# Mutating a nanobody against a Lactobacillus S-layer protein

The starting design is a 126-residue nanobody that sits against a Lactobacillus S-layer protein C-terminal domain-containing protein, possibly just one domain of it. All structures and binding effects described here are predicted, not measured.

Target: MPRGKNTITLRNIAYPYNSKGNRISNYLGFNCIKKGTVLNYYGTKKINGKMYYDIGNGAYVNITDVEKITNK

Starting nanobody: QVQLQESGGGLVQAGGSLRLSCAASGGISSINVMAWFRQAPGKAREFAAGIKIRSGSTDYEDSVKGRFTISRDNAKNTMYLQMNSLKPEDTAVYYCAAVTLYKDPSTGLYILTEYWGKGTQVTVSS

Computed backbone of the complex, before any changes:
């Protein structure tokens, strides 16, 4: 959505998870997301007691893999 | 700035085949990955097949492995999805996606940008 960016920056290589907390082997053609990647996020979700950012397309990234949050 | 246009959807009987095409234009030299996603009625959009542009390496959702083949014609900037042995559960809107990964020289960060087509309907009758 182009009206502003809610973004995160990854501090580590990060693995995408589904809403049940199981690792997704493929997110947009990637099995993992490299350190220093800036992604849009669309909210947060608690999964099995841990907090995740919703990065869209059914994928979530653990907040422990995030270094920066940029909101507009 | 990437524009994507899908074609090749339609109605087909179970066991049949279709080939989807996705023509890319605009800033196509920056594309790292192209992929097909699909969205069945009332469900989330989910990955079906992907291809890394530089290496040509492919990956598939388990439910389509052995039946679907993703390929790309670099000269035409067109990605294809050959869908064989189609089943009613393959019924969905199929979306072409392209992903660019840009390293900003001022920050050293990678900016991941997604581009999506409008989708093409595939309906598989039993």
């Amino acid at each position: 959505m182009p009206r502003g960016k809610n973004t995160i920056t990854l501090r580590n290589i990060a693995y995408p998870y589904n809403s049940k907390g199981n690792r997704i082997s493929n997110y947009l053609g990637f099995n993992c997301i490299k350190k220093g990647t800036v992604l849009n996020y669309y909210g947060t979700k608690k999964i099995n007691g841990k907090m995740y950012y919703d990065i869209g397309n059914g994928a979530y990234v653990n907040i422990t893999d995030v270094e920066k949050i940029t909101n507009k | 700035q990437v524009q994507l246009q899908e074609s090749g959807g339609g109605l087909v009987q179970a066991g049949g085949s279709l080939r989807l095409s996705c023509a890319a234009s605009g800033g196509i030299s920056s594309i790292n990955v192209m992929a097909w996603f699909r969205q069945a009625p009332g469900k989330a959009r989910e990955f079906a097949a992907g291809i890394k542009i530089r290496s040509g390496s492919t990956d598939y959702e388990d439910s389509v492995k052995g039946r679907f083949t993703i390929s790309r014609d670099n000269a035409k900037n067109t990605m294809y999805l050959q869908m064989n042995s189609l089943k009613p559960e393959d019924t969905a809107v199929y979306y072409c996606a392209a992903v660019t990964l840009y390293k900003d020289p001022s920050t050293g960060l990678y900016i991941l940008t997604e581009y999506w087509g409008k989708g093409t309907q595939v309906t598989v009758s039993s």

Numbering runs sequentially along each chain, without an antibody numbering scheme. The binder's CDR3 lies along a target strand, where binder Y110 and L112 make backbone hydrogen bonds within the G36–V38 stretch. Binder V33, F37 and V99 gather around the target loop carrying L28, G29 and F30. Binder D59 hydrogen-bonds to target N26, and binder R45 to target N57.

Every mutation is in the binder, and each variant is built on the best design so far, the current lead.

## E114→L

Where does E114→L stand against the starting design in predicted binding?

It is predicted to fall behind. In CDR3, E114 hydrogen-bonds to target Y27 and N57 and rests against L28. Leucine's side chain cannot form those bonds, which may explain the loss, though the variant has no reliable pose to inspect.

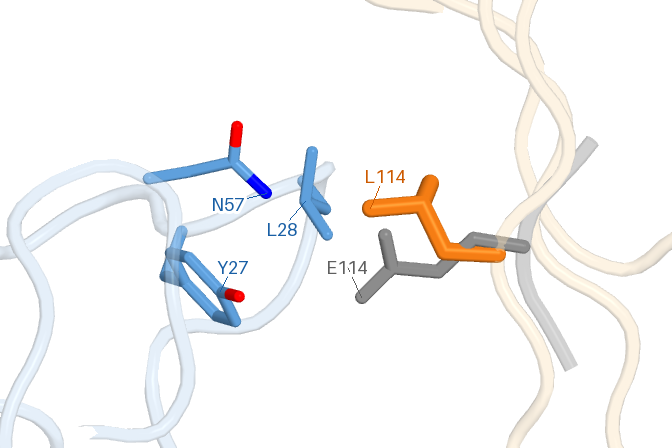
E114→L near target Y27, L28 and N57, with the old side chain gray, the new one orange and target residues blue. In every panel, a dashed line is a polar contact in that particular model; the text goes by what most predictions agree on, which may be fewer bonds.

## L112→T

Is L112→T expected to let the binder engage the target more strongly?

No, the prediction is for weaker engagement. L112 touches target T37 and L39 while its backbone pairs with V38. The shorter, more polar threonine probably covers that surface less well, but its placement is uncertain.

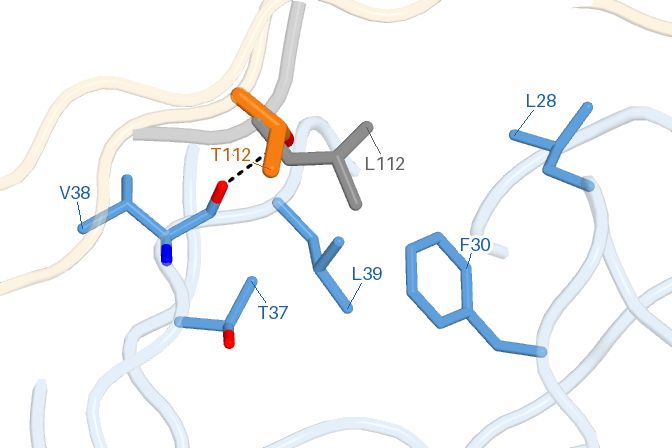
L112→T near target T37, V38 and L39.

## L109→R and L112→T

Do L109→R and L112→T make the modelled binder stickier?

No, it is modelled as less sticky. CDR3's L109 lies against target T9, G36 and V38, a patch with no charge to complement arginine. No dependable pose emerges, and since L112→T is unfavorable alone, arginine's own effect is unknown.

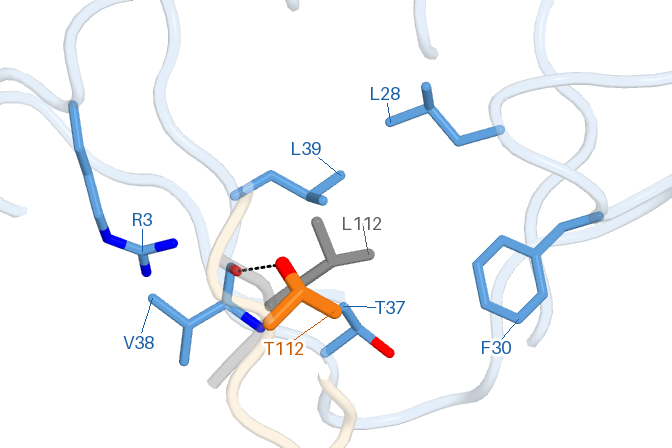
L112→T in the double variant, near target F30, T37, V38 and L39.

## Y110→T

How does Y110→T compare with the starting design in predicted binding?

It comes out ahead in the prediction and becomes the current lead. Threonine gives up tyrosine's packing against target K34 and T37 but keeps the backbone bonds to G36 and V38. Elsewhere, binder L101 reaches target F30, and binder L112 leaves target L39. Threonine branches close to the backbone and favors extended strands, so it may support the pairing.

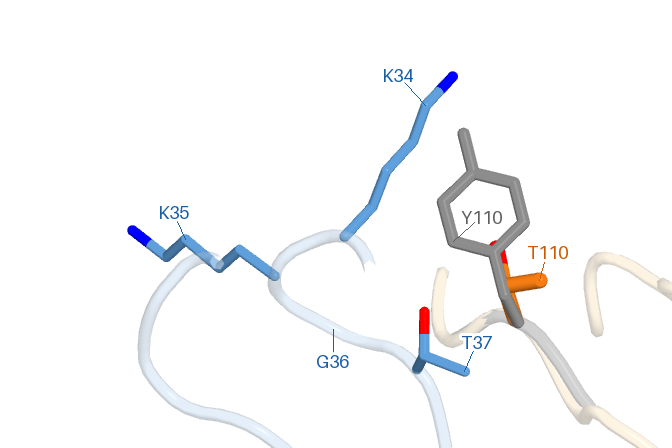
Y110→T near target K34, G36 and T37.

## V33→F and L109→I

Will V33→F with L109→I strengthen the computed engagement?

No, it is computed to be far weaker. In the current lead, V33 of CDR1 meets target F30, and L109 covers target T9, G36 and V38. Both replacements stay hydrophobic, so bulk or shape may be the trouble. The complex cannot be modelled with confidence, and neither mutation can be singled out.

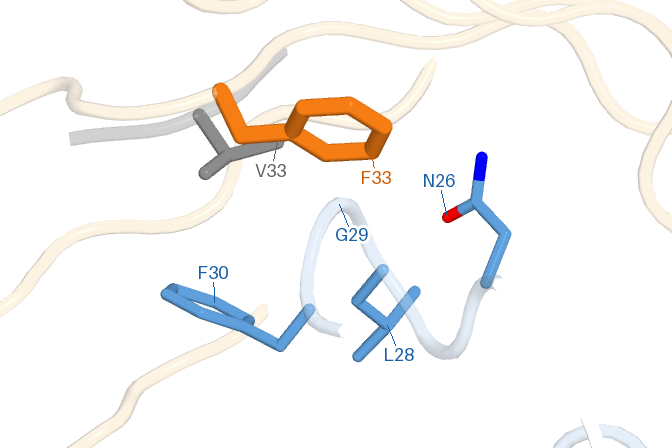
V33→F near target L28, G29 and F30.

## L112→Q

Does L112→Q make the binder stickier in the model?

No, it is predicted to be less sticky. Glutamine keeps the backbone bond to target V38 and trades leucine's contact with T37 for one with L39. Its amide finds no hydrogen-bond partner, suggesting that polarity is poorly repaid here.

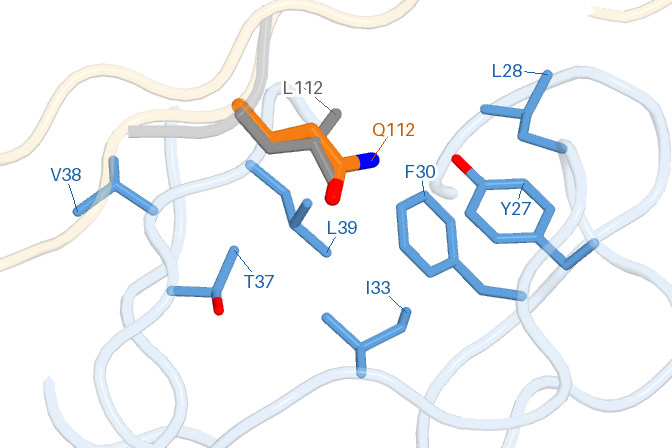
L112→Q near target T37, V38 and L39.

## L112→N

Where does predicted binding put L112→N relative to the current lead?

The prediction puts it far behind, with no trustworthy pose. Leucine rests on target T37, and asparagine is similar in size but polar. Together with threonine and glutamine, it suggests that this site prefers a nonpolar surface.

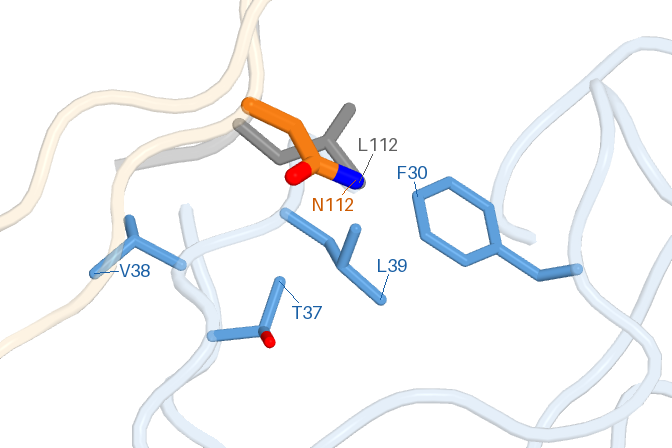
L112→N near target F30, T37, V38 and L39.

## K52→R

Should K52→R be expected to strengthen the binder's hold?

No, the expected strength is about the same. K52, in CDR2, only grazes target G29, whereas arginine hydrogen-bonds to that residue's backbone. An exposed bond may gain little over bonding to water. The current lead keeps its lysine.

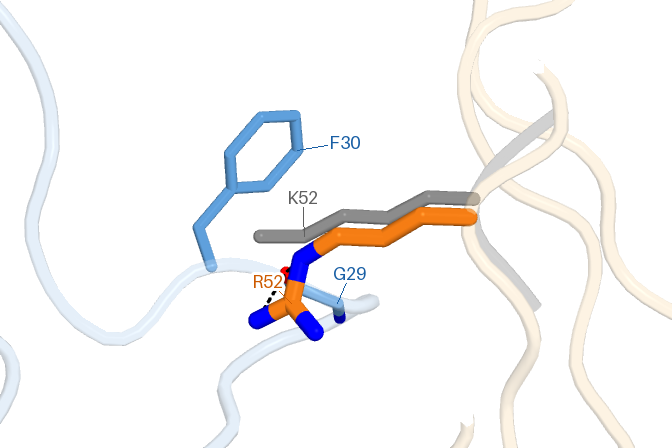
K52→R near target G29 and F30.

## K52→R and T110→Y

Is the binder predicted to be stickier with K52→R and T110→Y together?

No, the model makes it less sticky. R52 bonds to and lies against target G29, while Y110 again touches target K34 and T37. Binder V33 adds contact with target L28 and G29, and binder L112 with target L39. These gains do not explain the decline. K52→R is neutral alone, so the returning tyrosine is the likely cause.

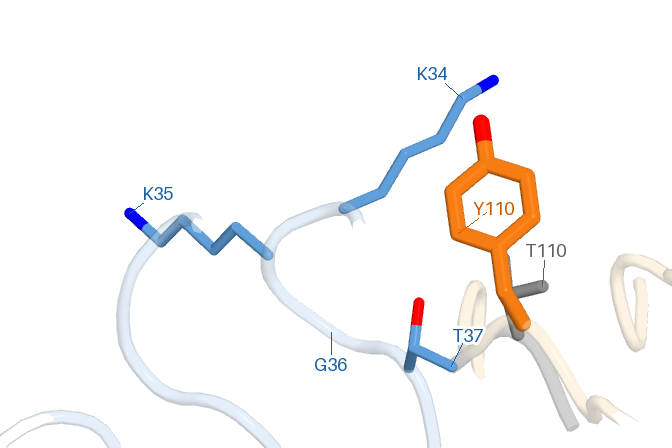
T110→Y in the double variant, near target K34, G36 and T37.

## D59→F and E114→Q

Where does the pair D59→F and E114→Q stand in computed binding?

It is computed to be ahead, and both mutations join Y110→T in the current lead. In CDR2, F59 gives up aspartate's hydrogen bond to target N26 and spreads across N26, L28 and G29. Q114 keeps glutamate's bond to target Y27 and its contact with L28, and also bonds to N57.

Binder K52 now meets target G29 and bonds to its backbone, while binder V33 loses target F30 and binder F47 loses target N26. A ring covering the loop and a neutral amide between polar partners are both plausible gains, but this variant cannot separate them.

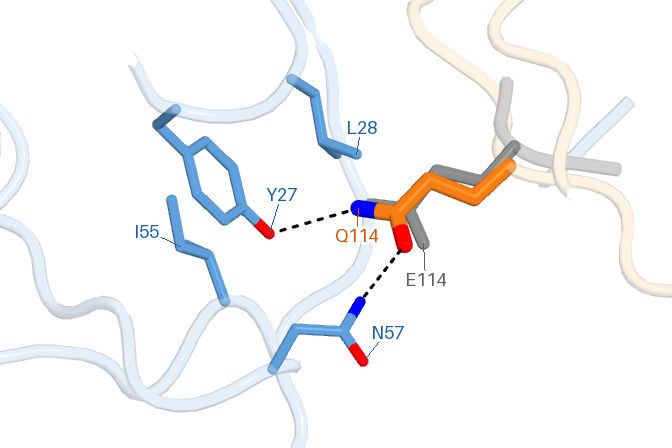
E114→Q in the double variant, near target Y27, L28 and N57.

## Q114→W

Will Q114→W give stronger predicted engagement?

No, weaker engagement is predicted. Tryptophan leans on target L28 and N57 but loses the hydrogen bonds to Y27 and N57. Binder L112 regains target L39, while binder V99 and L101 come away from target F30. As with leucine here, hydrophobic bulk seems a poor substitute for hydrogen bonding.

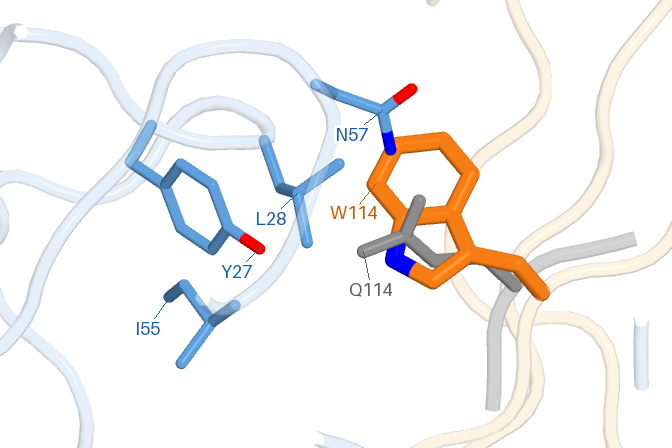
Q114→W near target Y27, L28 and N57.

## T110→L

Does T110→L make for a stickier modelled binder?

No, the modelled binder is less sticky. Leucine keeps the backbone bond to target V38 but loses the one to G36. Binder L109 leaves target T9, and binder R45 loses its bond to target N57, although binder Q114 gains one to the backbone of target I55. Compact threonine appears to suit this strand better than either leucine or tyrosine.

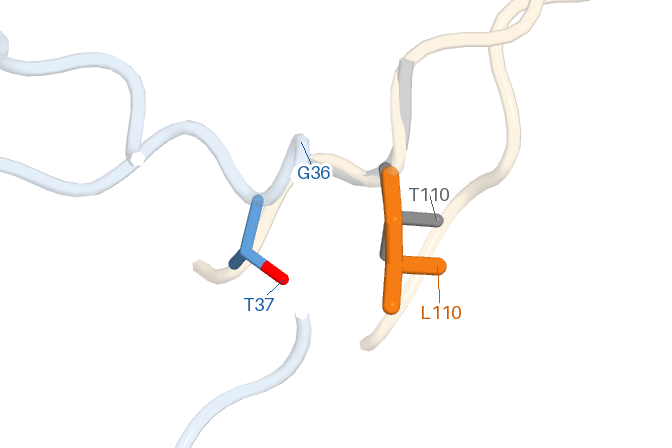
T110→L near target G36 and T37.

## L112→W

How does L112→W stand against the current lead in predicted binding?

It is predicted to move ahead, and the tryptophan is carried forward. Leucine's side chain touches only target T37, whereas tryptophan reaches Y27, F30, I33, T37 and L39, with the backbone bond to V38 intact. Binder V33 regains target F30, though binder V99 loses target L28 and F30, and binder R45 loses its bond to target N57. The broad ring seems to fill a largely hydrophobic hollow between loop and strand, which would also account for the polar replacements faring poorly.

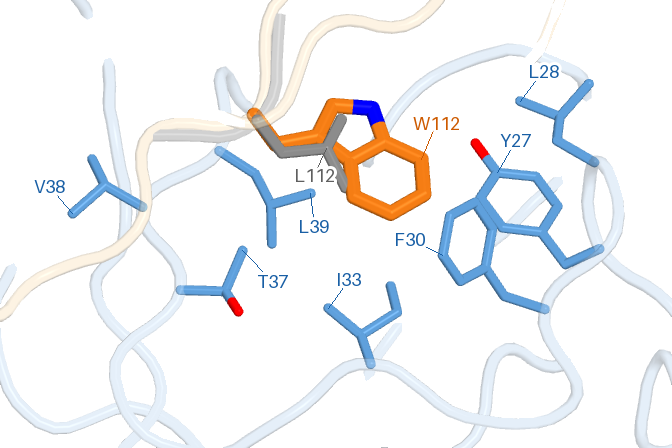
L112→W among target Y27, F30, I33, T37 and L39.

## L101→H

Is L101→H expected to tighten the binder's grip?

No, the expected grip is far weaker. L101, in CDR3, rests on the ring of target F30. The more polar histidine may disrupt that hydrophobic contact, but the resulting pose is too uncertain to tell.

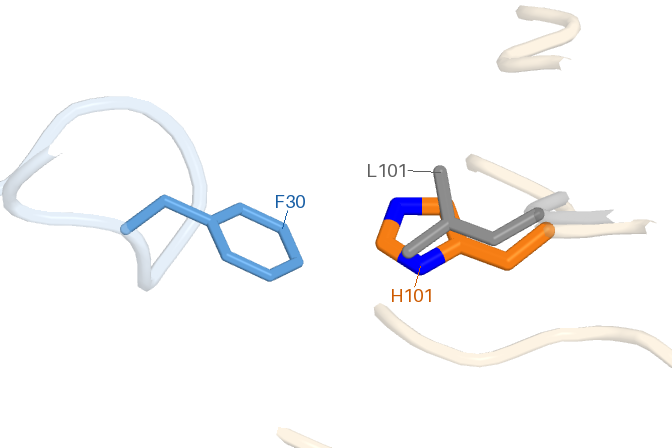
L101→H near target F30.

## I111→Q

Does the prediction make the binder stickier with I111→Q?

No, it predicts a less sticky binder. Isoleucine lies against target V38, and glutamine keeps that contact while adding a hydrogen bond to the V38 backbone. Binder V99 and Q114 pick up target L28, and binder F37 loses target N57. The new bond apparently does not make up for isoleucine's nonpolar, strand-favoring side chain.

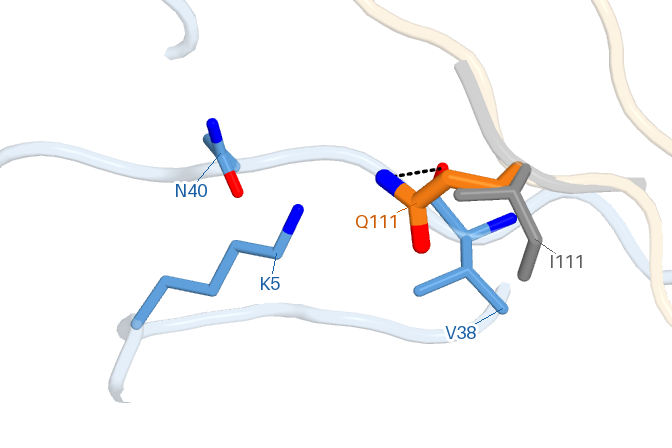
I111→Q near target K5, V38 and N40.

## I111→T

Where does I111→T fall relative to the current lead in modelled binding?

It trails in the model. Threonine shares isoleucine's branching but hardly reaches target V38, although binder V99 gains contact with target L28. Taken with glutamine, this suggests that the position needs hydrophobic coverage of V38 and that branching alone is not enough.

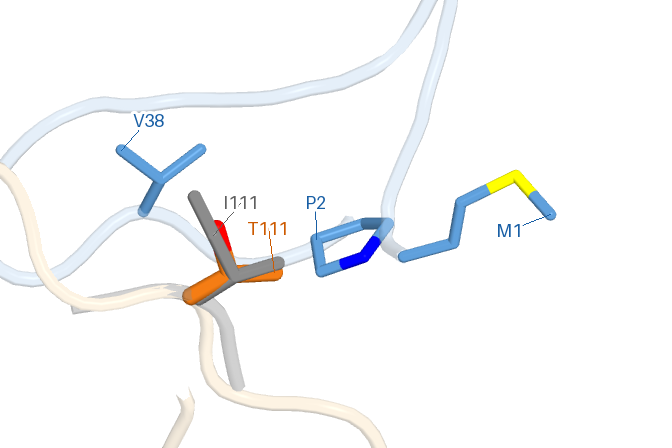
I111→T near target M1, P2 and V38.

## F59→S

Will F59→S strengthen the predicted hold on the target?

No, the predicted hold is far weaker. Serine hydrogen-bonds to target N26 but gives up the ring's packing across N26, L28 and G29. Binder K52 loses target G29 and binder F37 loses target N57, while binder F47 and V99 gain target N26 and L28, respectively. This single mutation supports the value of the ring, though it does not show how much of the earlier paired gain comes from F59.

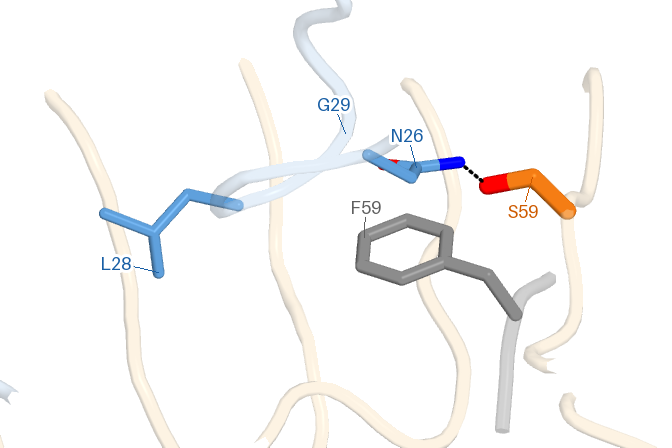
F59→S near target N26, L28 and G29.

## V33→R and T110→Y

Do V33→R and T110→Y make the binder stickier by prediction?

No, it is computed to be less sticky. R33 keeps valine's contacts with target L28 and F30, and also touches G29 and bonds to its backbone, while binder K52 loses its hold on that residue. Y110 again meets target K34 and T37. Binder F47 and V99 gain contacts with the target loop, and binder F37 loses target N57. Tyrosine at 110 is unfavorable in earlier comparisons, so arginine's contribution is unresolved.

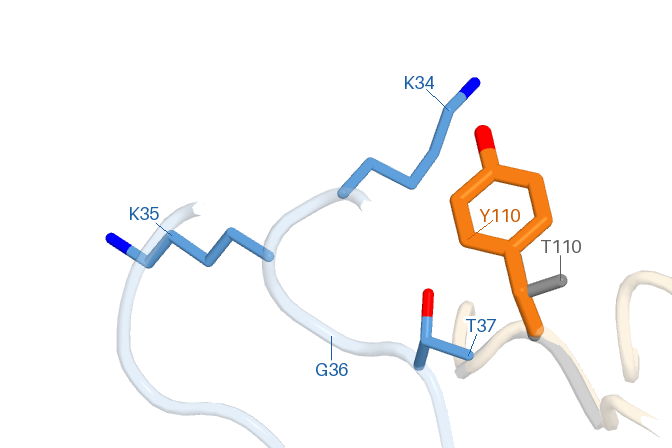
T110→Y in the variant with V33→R, near target K34, G36 and T37.

## The final design

The best design overall carries D59→F, Y110→T, L112→W and E114→Q. Its predicted binding is far better than that of the starting design, with moderate confidence in the modelled interface.

Final nanobody: QVQLQESGGGLVQAGGSLRLSCAASGGISSINVMAWFRQAPGKAREFAAGIKIRSGSTFYEDSVKGRFTISRDNAKNTMYLQMNSLKPEDTAVYYCAAVTLYKDPSTGLTIWTQYWGKGTQVTVSS

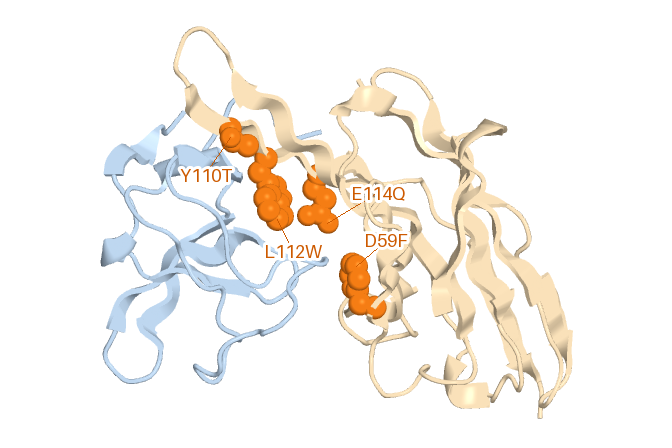
The whole final complex, with the target pale blue, the binder pale orange and side chains that differ from the start as orange spheres.

## What does this target want from a binder?

The predictions favor a CDR3 that pairs backbone to backbone with target G36 and V38. Along it, they favor compact threonine at binder position 110, hydrophobic isoleucine at 111 against target V38, and tryptophan at 112 to span target Y27, F30, I33, T37 and L39.

Around the target's loop, they favor phenylalanine at binder position 59 over N26, L28 and G29, and leucine at 101 against F30. Binder position 114 appears to need a hydrogen-bonding side chain, such as glutamine, within reach of target N57. Binder V33 and L109 also sit in the interface, but they are changed only in paired variants, so their needs are less certain. Lysine and arginine serve about equally at 52 in the one direct comparison.

The predictions disfavor the smaller or more polar replacements tried at binder positions 59, 101, 111 and 112, and leucine or tryptophan at 114. They also disfavor leucine or tyrosine at 110, even though tyrosine touches more of the target. An added hydrogen bond is no guarantee of better predicted binding, especially when it comes at the expense of a hydrophobic side chain.